# Side-chain edits in a minibinder against a Pseudomonas C13 peptidase

The target is a peptidase C13 family protein from Pseudomonas, possibly a single domain of it. The binder is a 91-residue miniprotein.

Target sequence: MRQRDKVLVVSACYSGGFIPPLKDERTLILTAARADRVSFGCSDDADFTYFGRALLANALNRTDDLSKAFELAKEEVRQREKEEGFEASEPQAWLPERVLAHWRTLRGQ

Starting binder: NRLRRYRVDVRAEYLRDGRRRVEDVTEPVLLAPDGSQVAMINDTPEKAPVLADALDLVADVAGAPEPVRREVPGRDGSARVLEVRVELLPQ

Predicted complex (target, then binder):
Amino acid sequence: MRQRDKVLVVSACYSGGFIPPLKDERTLILTAARADRVSFGCSDDADFTYFGRALLANALNRTDDLSKAFELAKEEVRQREKEEGFEASEPQAWLPERVLAHWRTLRGQ
Amino acid sequence: NRLRRYRVDVRAEYLRDGRRRVEDVTEPVLLAPDGSQVAMINDTPEKAPVLADALDLVADVAGAPEPVRREVPGRDGSARVLEVRVELLPQ
Repeated sequence: MRQRDKVLVVSACYSGGFIPPLKDERTLILTAARADRVSFGCSDDADFTYFGRALLANALNRTDDLSKAFELAKEEVRQREKEEGFEASEPQAWLPERVLAHWRTLRGQ
Repeated sequence: NRLRRYRVDVRAEYLRDGRRRVEDVTEPVLLAPDGSQVAMINDTPEKAPVLADALDLVADVAGAPEPVRREVPGRDGSARVLEVRVELLPQ
């Protein structure tokens, strides 16, 4: 079975806790929250949390760099949290360079 | 944007403490033409290891006429039988 480069987006409360058991050099992981924080904004009609929507619907359409996309999504979530008076979820990331480089080649095609 | 959205269904069967366990997970995956992917885990994070074990199969299974069955080692060391189905979603 061929190992493949993967991006795993965990859109859940306390999702930062999934990084250690799942990370490897071919698995880039983005989580909607710190291991000890909740994540907000579930919607029945979008299948995404605030973080998932910010990342997949918006930021990935604006940049070909996953680390930049993550920072943009994190900033969008932080702004919405401030506007609604929610405690910061603090999204987390594991960003292996192999996957970052591969993603840049996909977007550049 | 070259990502297409798929539904991935995984059934995992394995033994734990001598008891048969069956877990089913269904999650969206975005798949690039070269087989690289973005997998999402929504409000069922305890199923993340099951999906992660199947991710290397997703590109091979996309387009198959029937679910694909493979035995893989689980992250806990147990042998797992995965049955994986990958279906293109409306874009």

The target's site centres on a strand running from Lys6 to Val10. Around it lie the charged N-terminal loop, other loops and helical residues including Phe18, Leu22, Leu56 and Trp103. The binder meets it mainly with its third strand and first helix. All structures and binding effects described here are computed, not measured.

## 1. D34R

D34R lowers predicted affinity. The binder's loop residue Asp34 hydrogen-bonds to target His102 and rests against target Leu106. Arginine gives up both contacts and only grazes target Gln109, which suggests that the short acidic side chain fits this spot better than a long basic one.

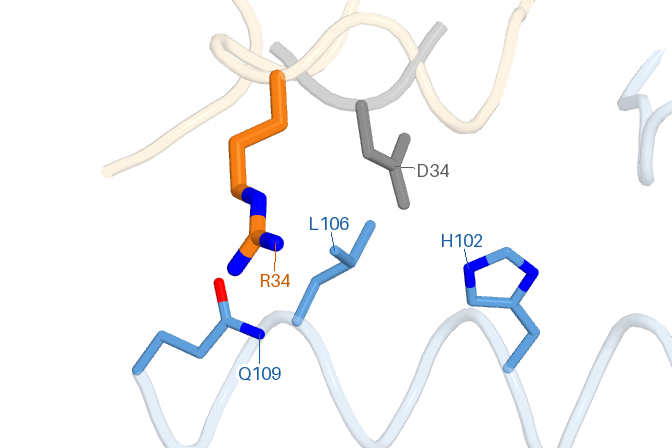
D34R with target His102, Leu106 and Gln109; in the close-ups, old side chains are gray, new ones orange and target residues blue. These views use one predicted model apiece and draw its polar contacts as dashes; a bond that most other predictions lack is treated as absent in the text.

## 2. D56E/D60M

With D56E/D60M, predicted affinity is lower. Both positions lie in the binder's first helix. Glu56 keeps the salt bridge to target Lys6 and still hydrogen-bonds to the target's N-terminal backbone. Uncharged Met60, however, cannot keep the salt bridge from Asp60 to target Arg4. That loss is the likelier cause, although neither edit is tested alone.

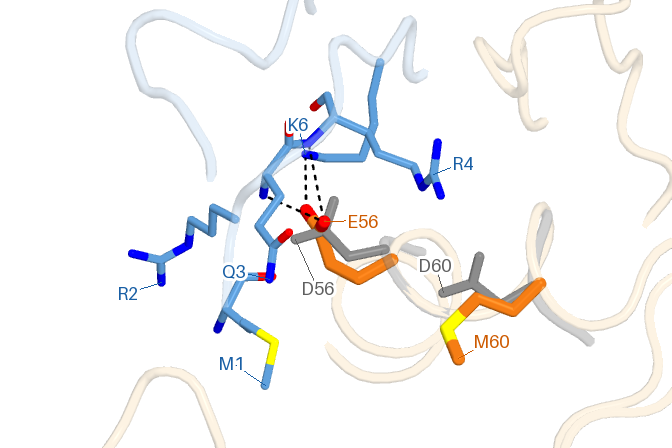
D56E/D60M with target Met1, Arg2, Gln3, Arg4 and Lys6.

## 3. Q37A/R70E

Q37A/R70E raises predicted affinity and becomes the running best. In the binder's third strand, Ala37 loses glutamine's contact with target Lys6 but keeps the backbone hydrogen bond to target Val7. In the fourth strand, Glu70 reaches target Met1, whereas Arg70 has no lasting contact. Binder Asp56 also gains a backbone hydrogen bond to target Arg4. Reversing the charge may suit the target's basic N-terminus, but the two contributions cannot be separated.

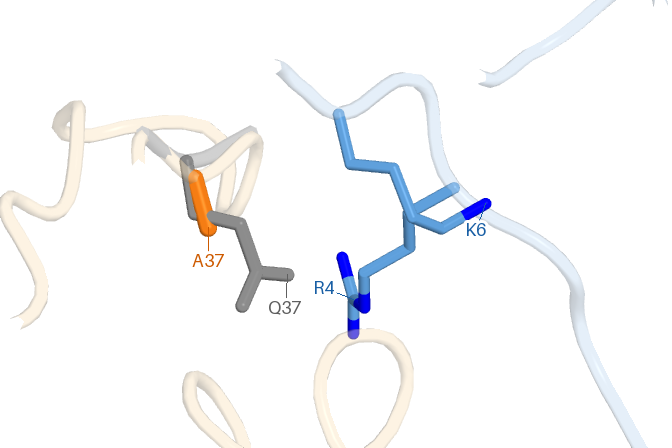
Q37A with target Arg4 and Lys6.

## 4. P49A

P49A leaves predicted affinity essentially unchanged and is not kept. Pro49, in the binder's first helix, sits against target Leu22, which the smaller alanine only brushes. The proline contact appears to contribute little.

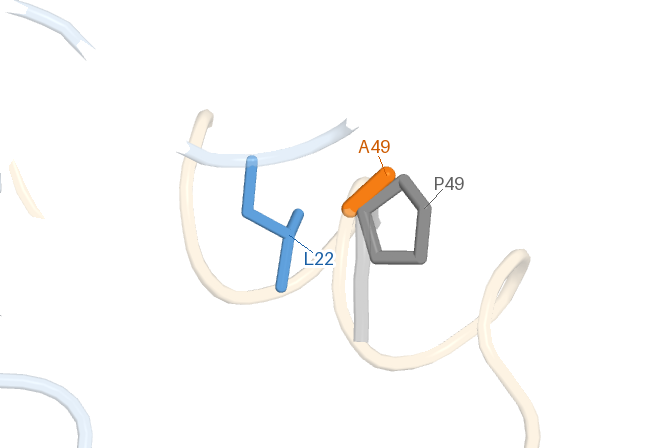
P49A with target Leu22.

## 5. V84M

Predicted affinity is higher with V84M, which joins the running best. Neither valine nor methionine at this position in the binder's fifth strand makes sustained contact with the target, and binder Leu57 loses its contact with target Met1. The contacts do not explain the gain.

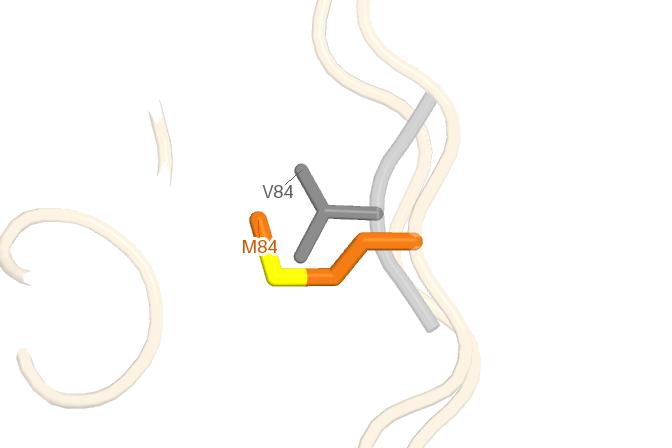
V84M, with no target residue close enough to be drawn.

## 6. G35A/D60N

G35A/D60N gives much lower predicted affinity. At the start of the binder's third strand, Ala35 makes a backbone hydrogen bond to target Arg4, while neighbouring Asp34 loses its own. In the running best, binder Asp60 forms salt bridges with target Arg2 and Arg4; neutral Asn60 holds neither. Together with variant 2, this points to a need for negative charge at position 60, though replacing the flexible glycine may also cost something.

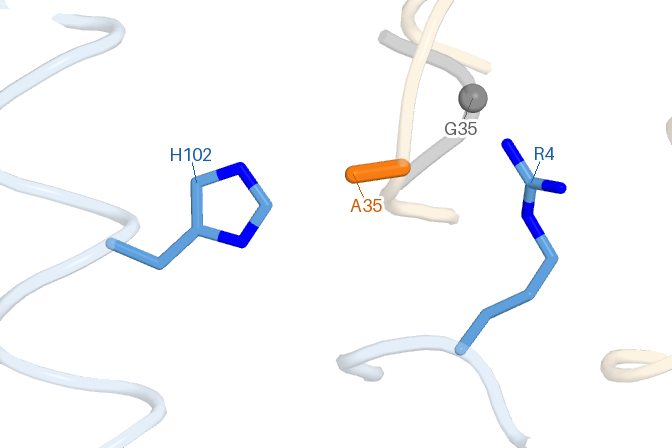
G35A with target Arg4 and His102.

## 7. A59E

A59E reduces predicted affinity. Ala59, in the binder's first helix, lies just within reach of target Arg4, and glutamate adds close contact and a salt bridge there. These gains do not account for the result. One possibility is that a further acid beside binder Asp56 and Asp60 brings repulsion and competes for the same arginine.

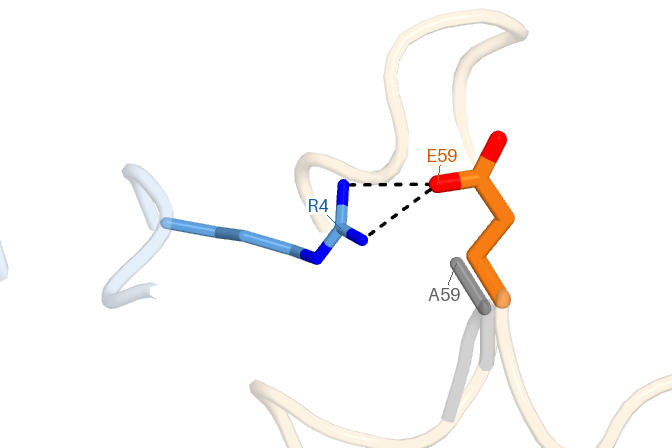
A59E with target Arg4.

## 8. L55F

Under L55F, predicted affinity falls sharply. Leu55, in the binder's first helix, lies against target Lys6, and phenylalanine also reaches target Leu8. Meanwhile the binder's third strand loses contacts: Ser36 and the Ala37 backbone with target Asp5, and Met40 with target Ser11. The ring may be too bulky to fit without disturbing the paired strands.

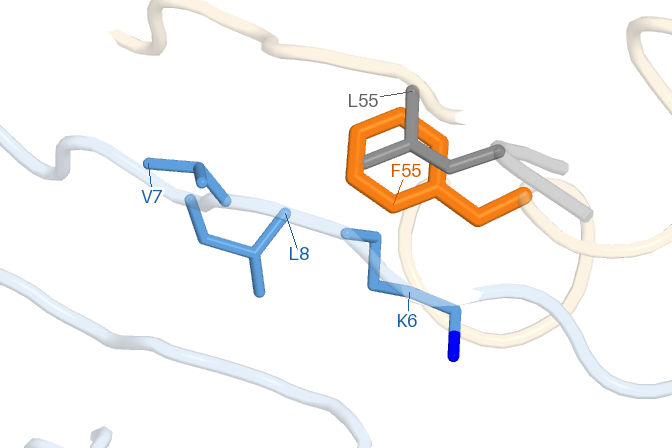
L55F with target Lys6, Val7 and Leu8.

## 9. A32G/P49A

A32G/P49A yields higher predicted affinity, and both edits are carried forward. Gly32, in the binder's second strand, gives up alanine's contact with target Leu106, and Ala49 again loosens the contact with target Leu22. Binder Asn42 leaves target Phe48, settles against target Ser11 and hydrogen-bonds to the backbone of target Cys42. Binder Ile41 and Pro45 lose contact with target Val10 and Ala12, respectively.

The new hydrogen bond may contribute to the gain. The neutral result of P49A on an earlier design hints at a role for A32G, but that edit is never tested alone.

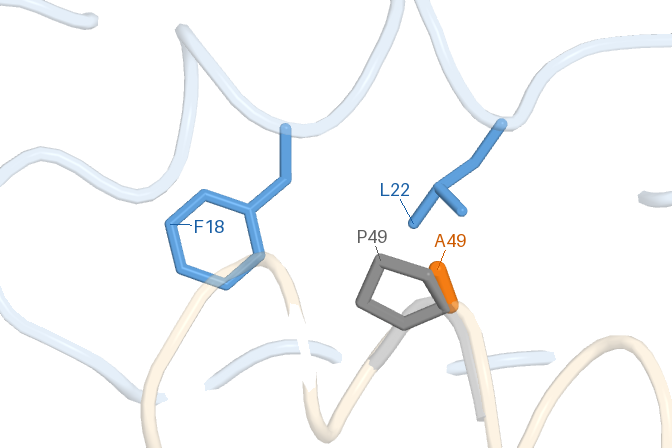
P49A with target Phe18 and Leu22.

## 10. A39V

Predicted affinity is far lower with A39V. In the middle of the binder's third strand, both residues make backbone hydrogen bonds to target Val7 and Val9. Binder Ile41 gains contact with target Leu8 and Val10, but binder Asn42 loses target Ser11 and Cys42. Although valine generally suits strands, its branched side chain probably has too little room here.

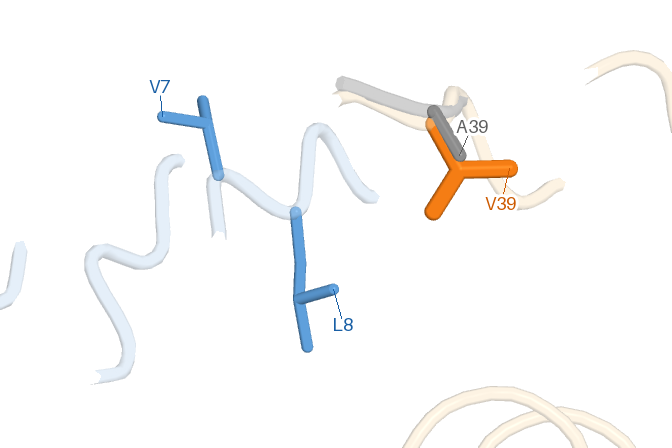
A39V with target Val7 and Leu8.

## 11. L55F

L55F, now made on the updated running best, again lowers predicted affinity substantially. The ring extends from target Lys6 to Leu8 as before, and this time binder Asn42 loses its hold on target Ser11 and Cys42. A large penalty on both backgrounds supports a size limit at binder position 55.

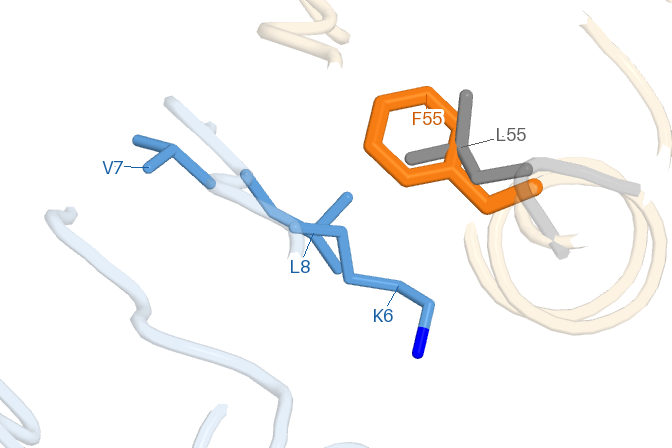
L55F with target Lys6, Val7 and Leu8.

## 12. I41L

I41L results in lower predicted affinity. Leucine keeps the backbone hydrogen bonds from the binder's third strand to target Val9 and Ser11, and adds contact with target Val10. No lost contact explains the decline, but isoleucine's stronger preference for strands may matter.

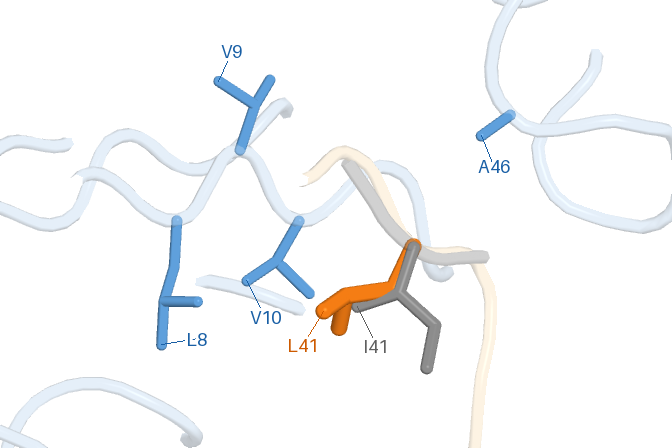
I41L with target Leu8, Val9, Val10 and Ala46.

## 13. V38I/L55W

V38I/L55W causes a large drop in predicted affinity. In the binder's third strand, Ile38 keeps valine's contacts with target Val7 and Trp103 and adds target Val9 and Leu56. Trp55 reaches target Leu8, as phenylalanine does. The salt bridge from binder Asp56 to target Lys6 disappears, along with the binder's Asn42 contacts. Given the L55F results, the tryptophan is the likelier cause, and the effect of V38I alone remains unknown.

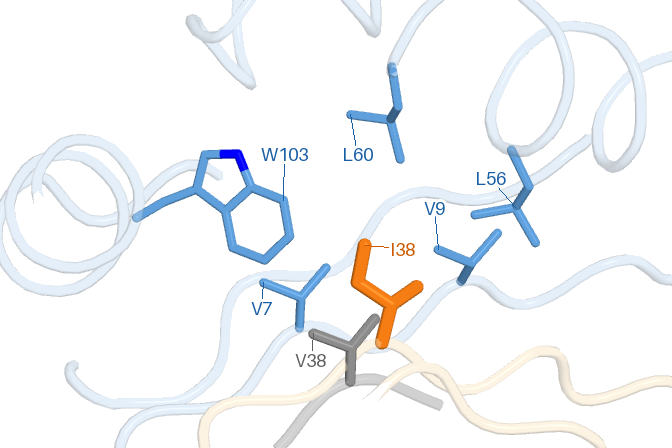
V38I with target Val7, Val9, Leu56, Leu60 and Trp103.

## 14. A48L/A49V

With A48L/A49V, predicted affinity is much lower. In the binder's first helix, Leu48 keeps alanine's contact with target Phe18 and adds target Val10, while Val49 remains in only marginal contact with target Leu22. Binder Val38 loses target Trp103. Extra bulk may shift the binder, and valine is also less suited to a helix than alanine; either edit could be responsible.

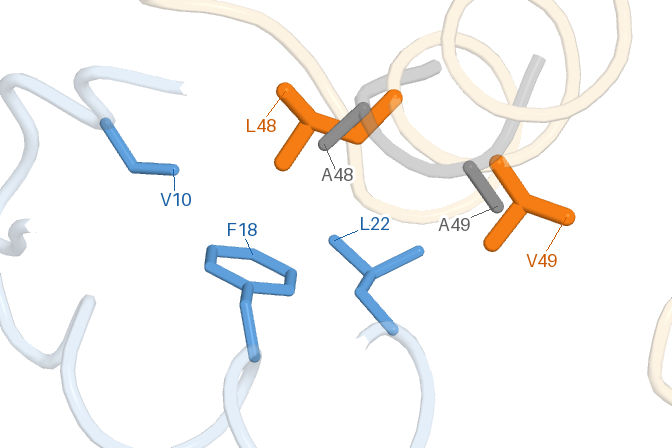
A48L/A49V with target Val10, Phe18 and Leu22.

## 15. D43S/R75Y

D43S/R75Y lowers predicted affinity steeply. Both are binder loop positions, and position 43 has only glancing target contact with either side chain. Arg75, despite lying near the like-charged target Lys6, forms a salt bridge with target Asp24, rests on target Leu22 and hydrogen-bonds to its backbone. Tyrosine trades all this for contact with target Pro21, and the binder's Asn42 contacts also vanish. Losing the arginine plausibly dominates, though it is not isolated.

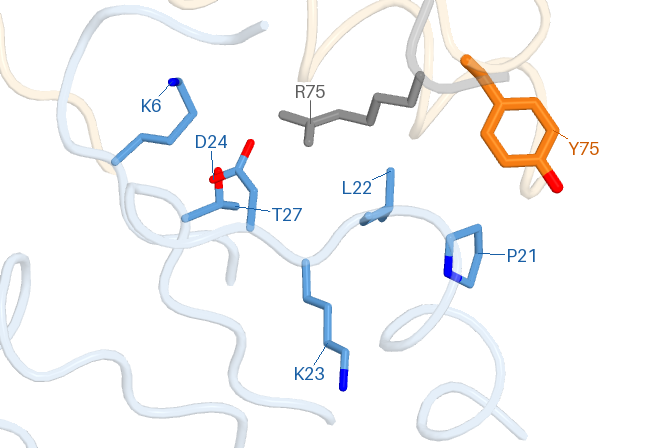
R75Y with target Lys6, Pro21, Leu22, Lys23, Asp24 and Thr27.

## 16. L57F

Predicted affinity is far lower after L57F. In this design, neither side chain at this position in the binder's first helix has a persistent target contact. Elsewhere, binder Asn42 loses target Ser11 and Cys42 while binder Ile41 gains target Leu8 and Val10. The effect is presumably indirect, perhaps through the binder's own packing.

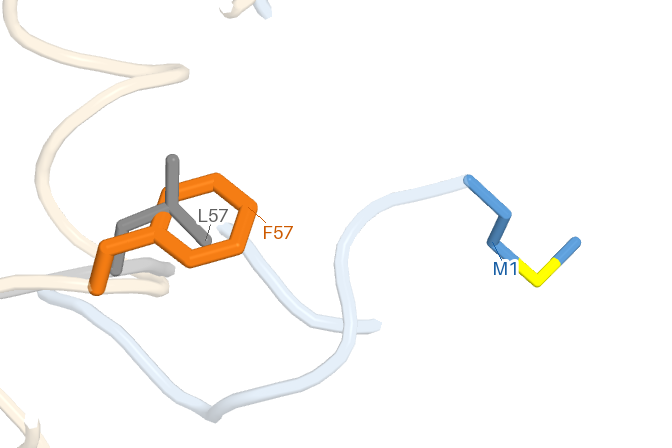
L57F with target Met1.

## 17. N42R/L55F

N42R/L55F gives markedly lower predicted affinity. In the loop after the binder's third strand, Arg42 loses asparagine's hydrogen bond to the target Cys42 backbone and only skims target Ser11, Ala12 and Asp47. Phe55 again reaches target Leu8, and binder Ala37 loses its backbone bond to target Asp5. L55F alone carries a large penalty, so this variant says little about the cost of the arginine.

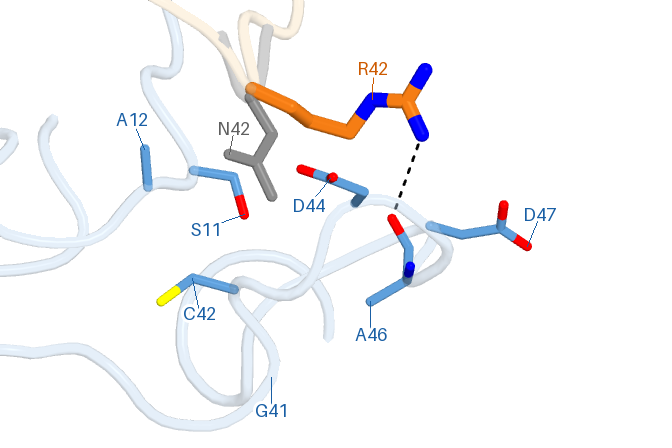
N42R with target Ser11, Ala12, Gly41, Cys42, Asp44, Ala46 and Asp47.

## 18. L51I/A52K

L51I/A52K lowers predicted affinity. In the binder's first helix, Ile51 loses leucine's faint contact with target Leu8. Lys52, unlike alanine, lies closely against target Leu8, Leu22 and Thr27, hydrogen-bonds to the Leu22 backbone and forms a salt bridge with target Asp24. The binder's Asn42 contacts are lost. The lysine may be costly to bury, or may compete with binder Arg75 for the same partners, but a contribution from L51I cannot be excluded.

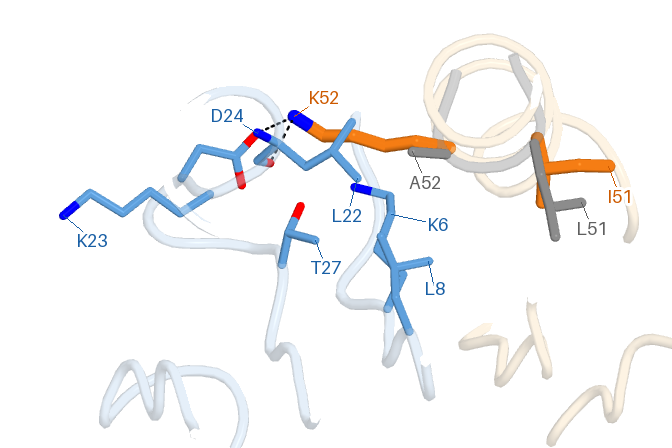
L51I/A52K with target Lys6, Leu8, Leu22, Lys23, Asp24 and Thr27.

## The final design

The best design overall is variant 9, which carries A32G/Q37A/P49A/R70E/V84M. Its predicted affinity is far higher than that of the starting binder, and its interface is modelled with confidence.

Final binder: NRLRRYRVDVRAEYLRDGRRRVEDVTEPVLLGPDGSAVAMINDTPEKAAVLADALDLVADVAGAPEPVREEVPGRDGSARVLEMRVELLPQ

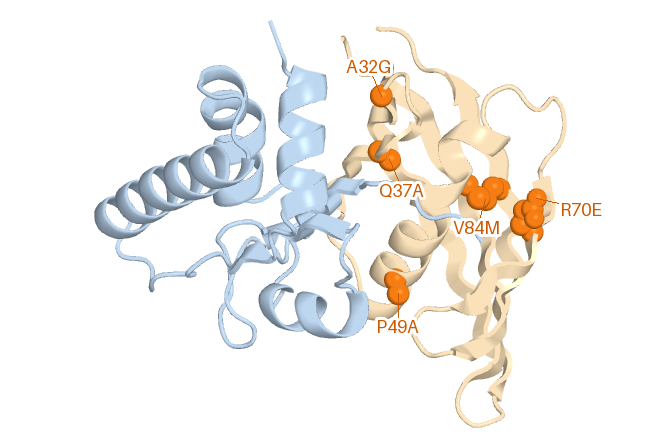
The whole final complex, with the target pale blue, the binder pale orange and side chains that differ from the start as orange spheres.

## What the predictions favor

The predictions favor a binder strand that pairs with the target's strand, with backbone hydrogen bonds from binder positions 37, 39 and 41 spanning target Asp5 to Ser11. Alanine serves at 37 and is preferred to valine at 39, and isoleucine is preferred to leucine at 41. Binder Val38 and Met40 supply hydrophobic contact, the first with target Val7 and Trp103, the second with target Val9, Phe48 and Leu56.

Around this strand, the favored design has specific polar partners: binder Asp34 for target His102, Asp56 for target Lys6, Asp60 for target Arg4, and Arg75 for target Asp24. Binder Asn42 bonds to the target Cys42 backbone, a contact missing from many variants with lower predicted affinity. Only Asp34 is tested alone among these positions.

On the helix, the predictions favor compact side chains at binder positions 48, 49 and 52, though the evidence comes from paired edits, and leucine at 55 and 57. The changes to avoid are aromatic rings at 55 or 57, a further acid at 59 and, probably, loss of the charge at 60 or 75. Added contacts repeatedly accompany lower predicted affinity, so this site appears to reward side chains that leave the strand pairing and its neighbouring polar contacts undisturbed.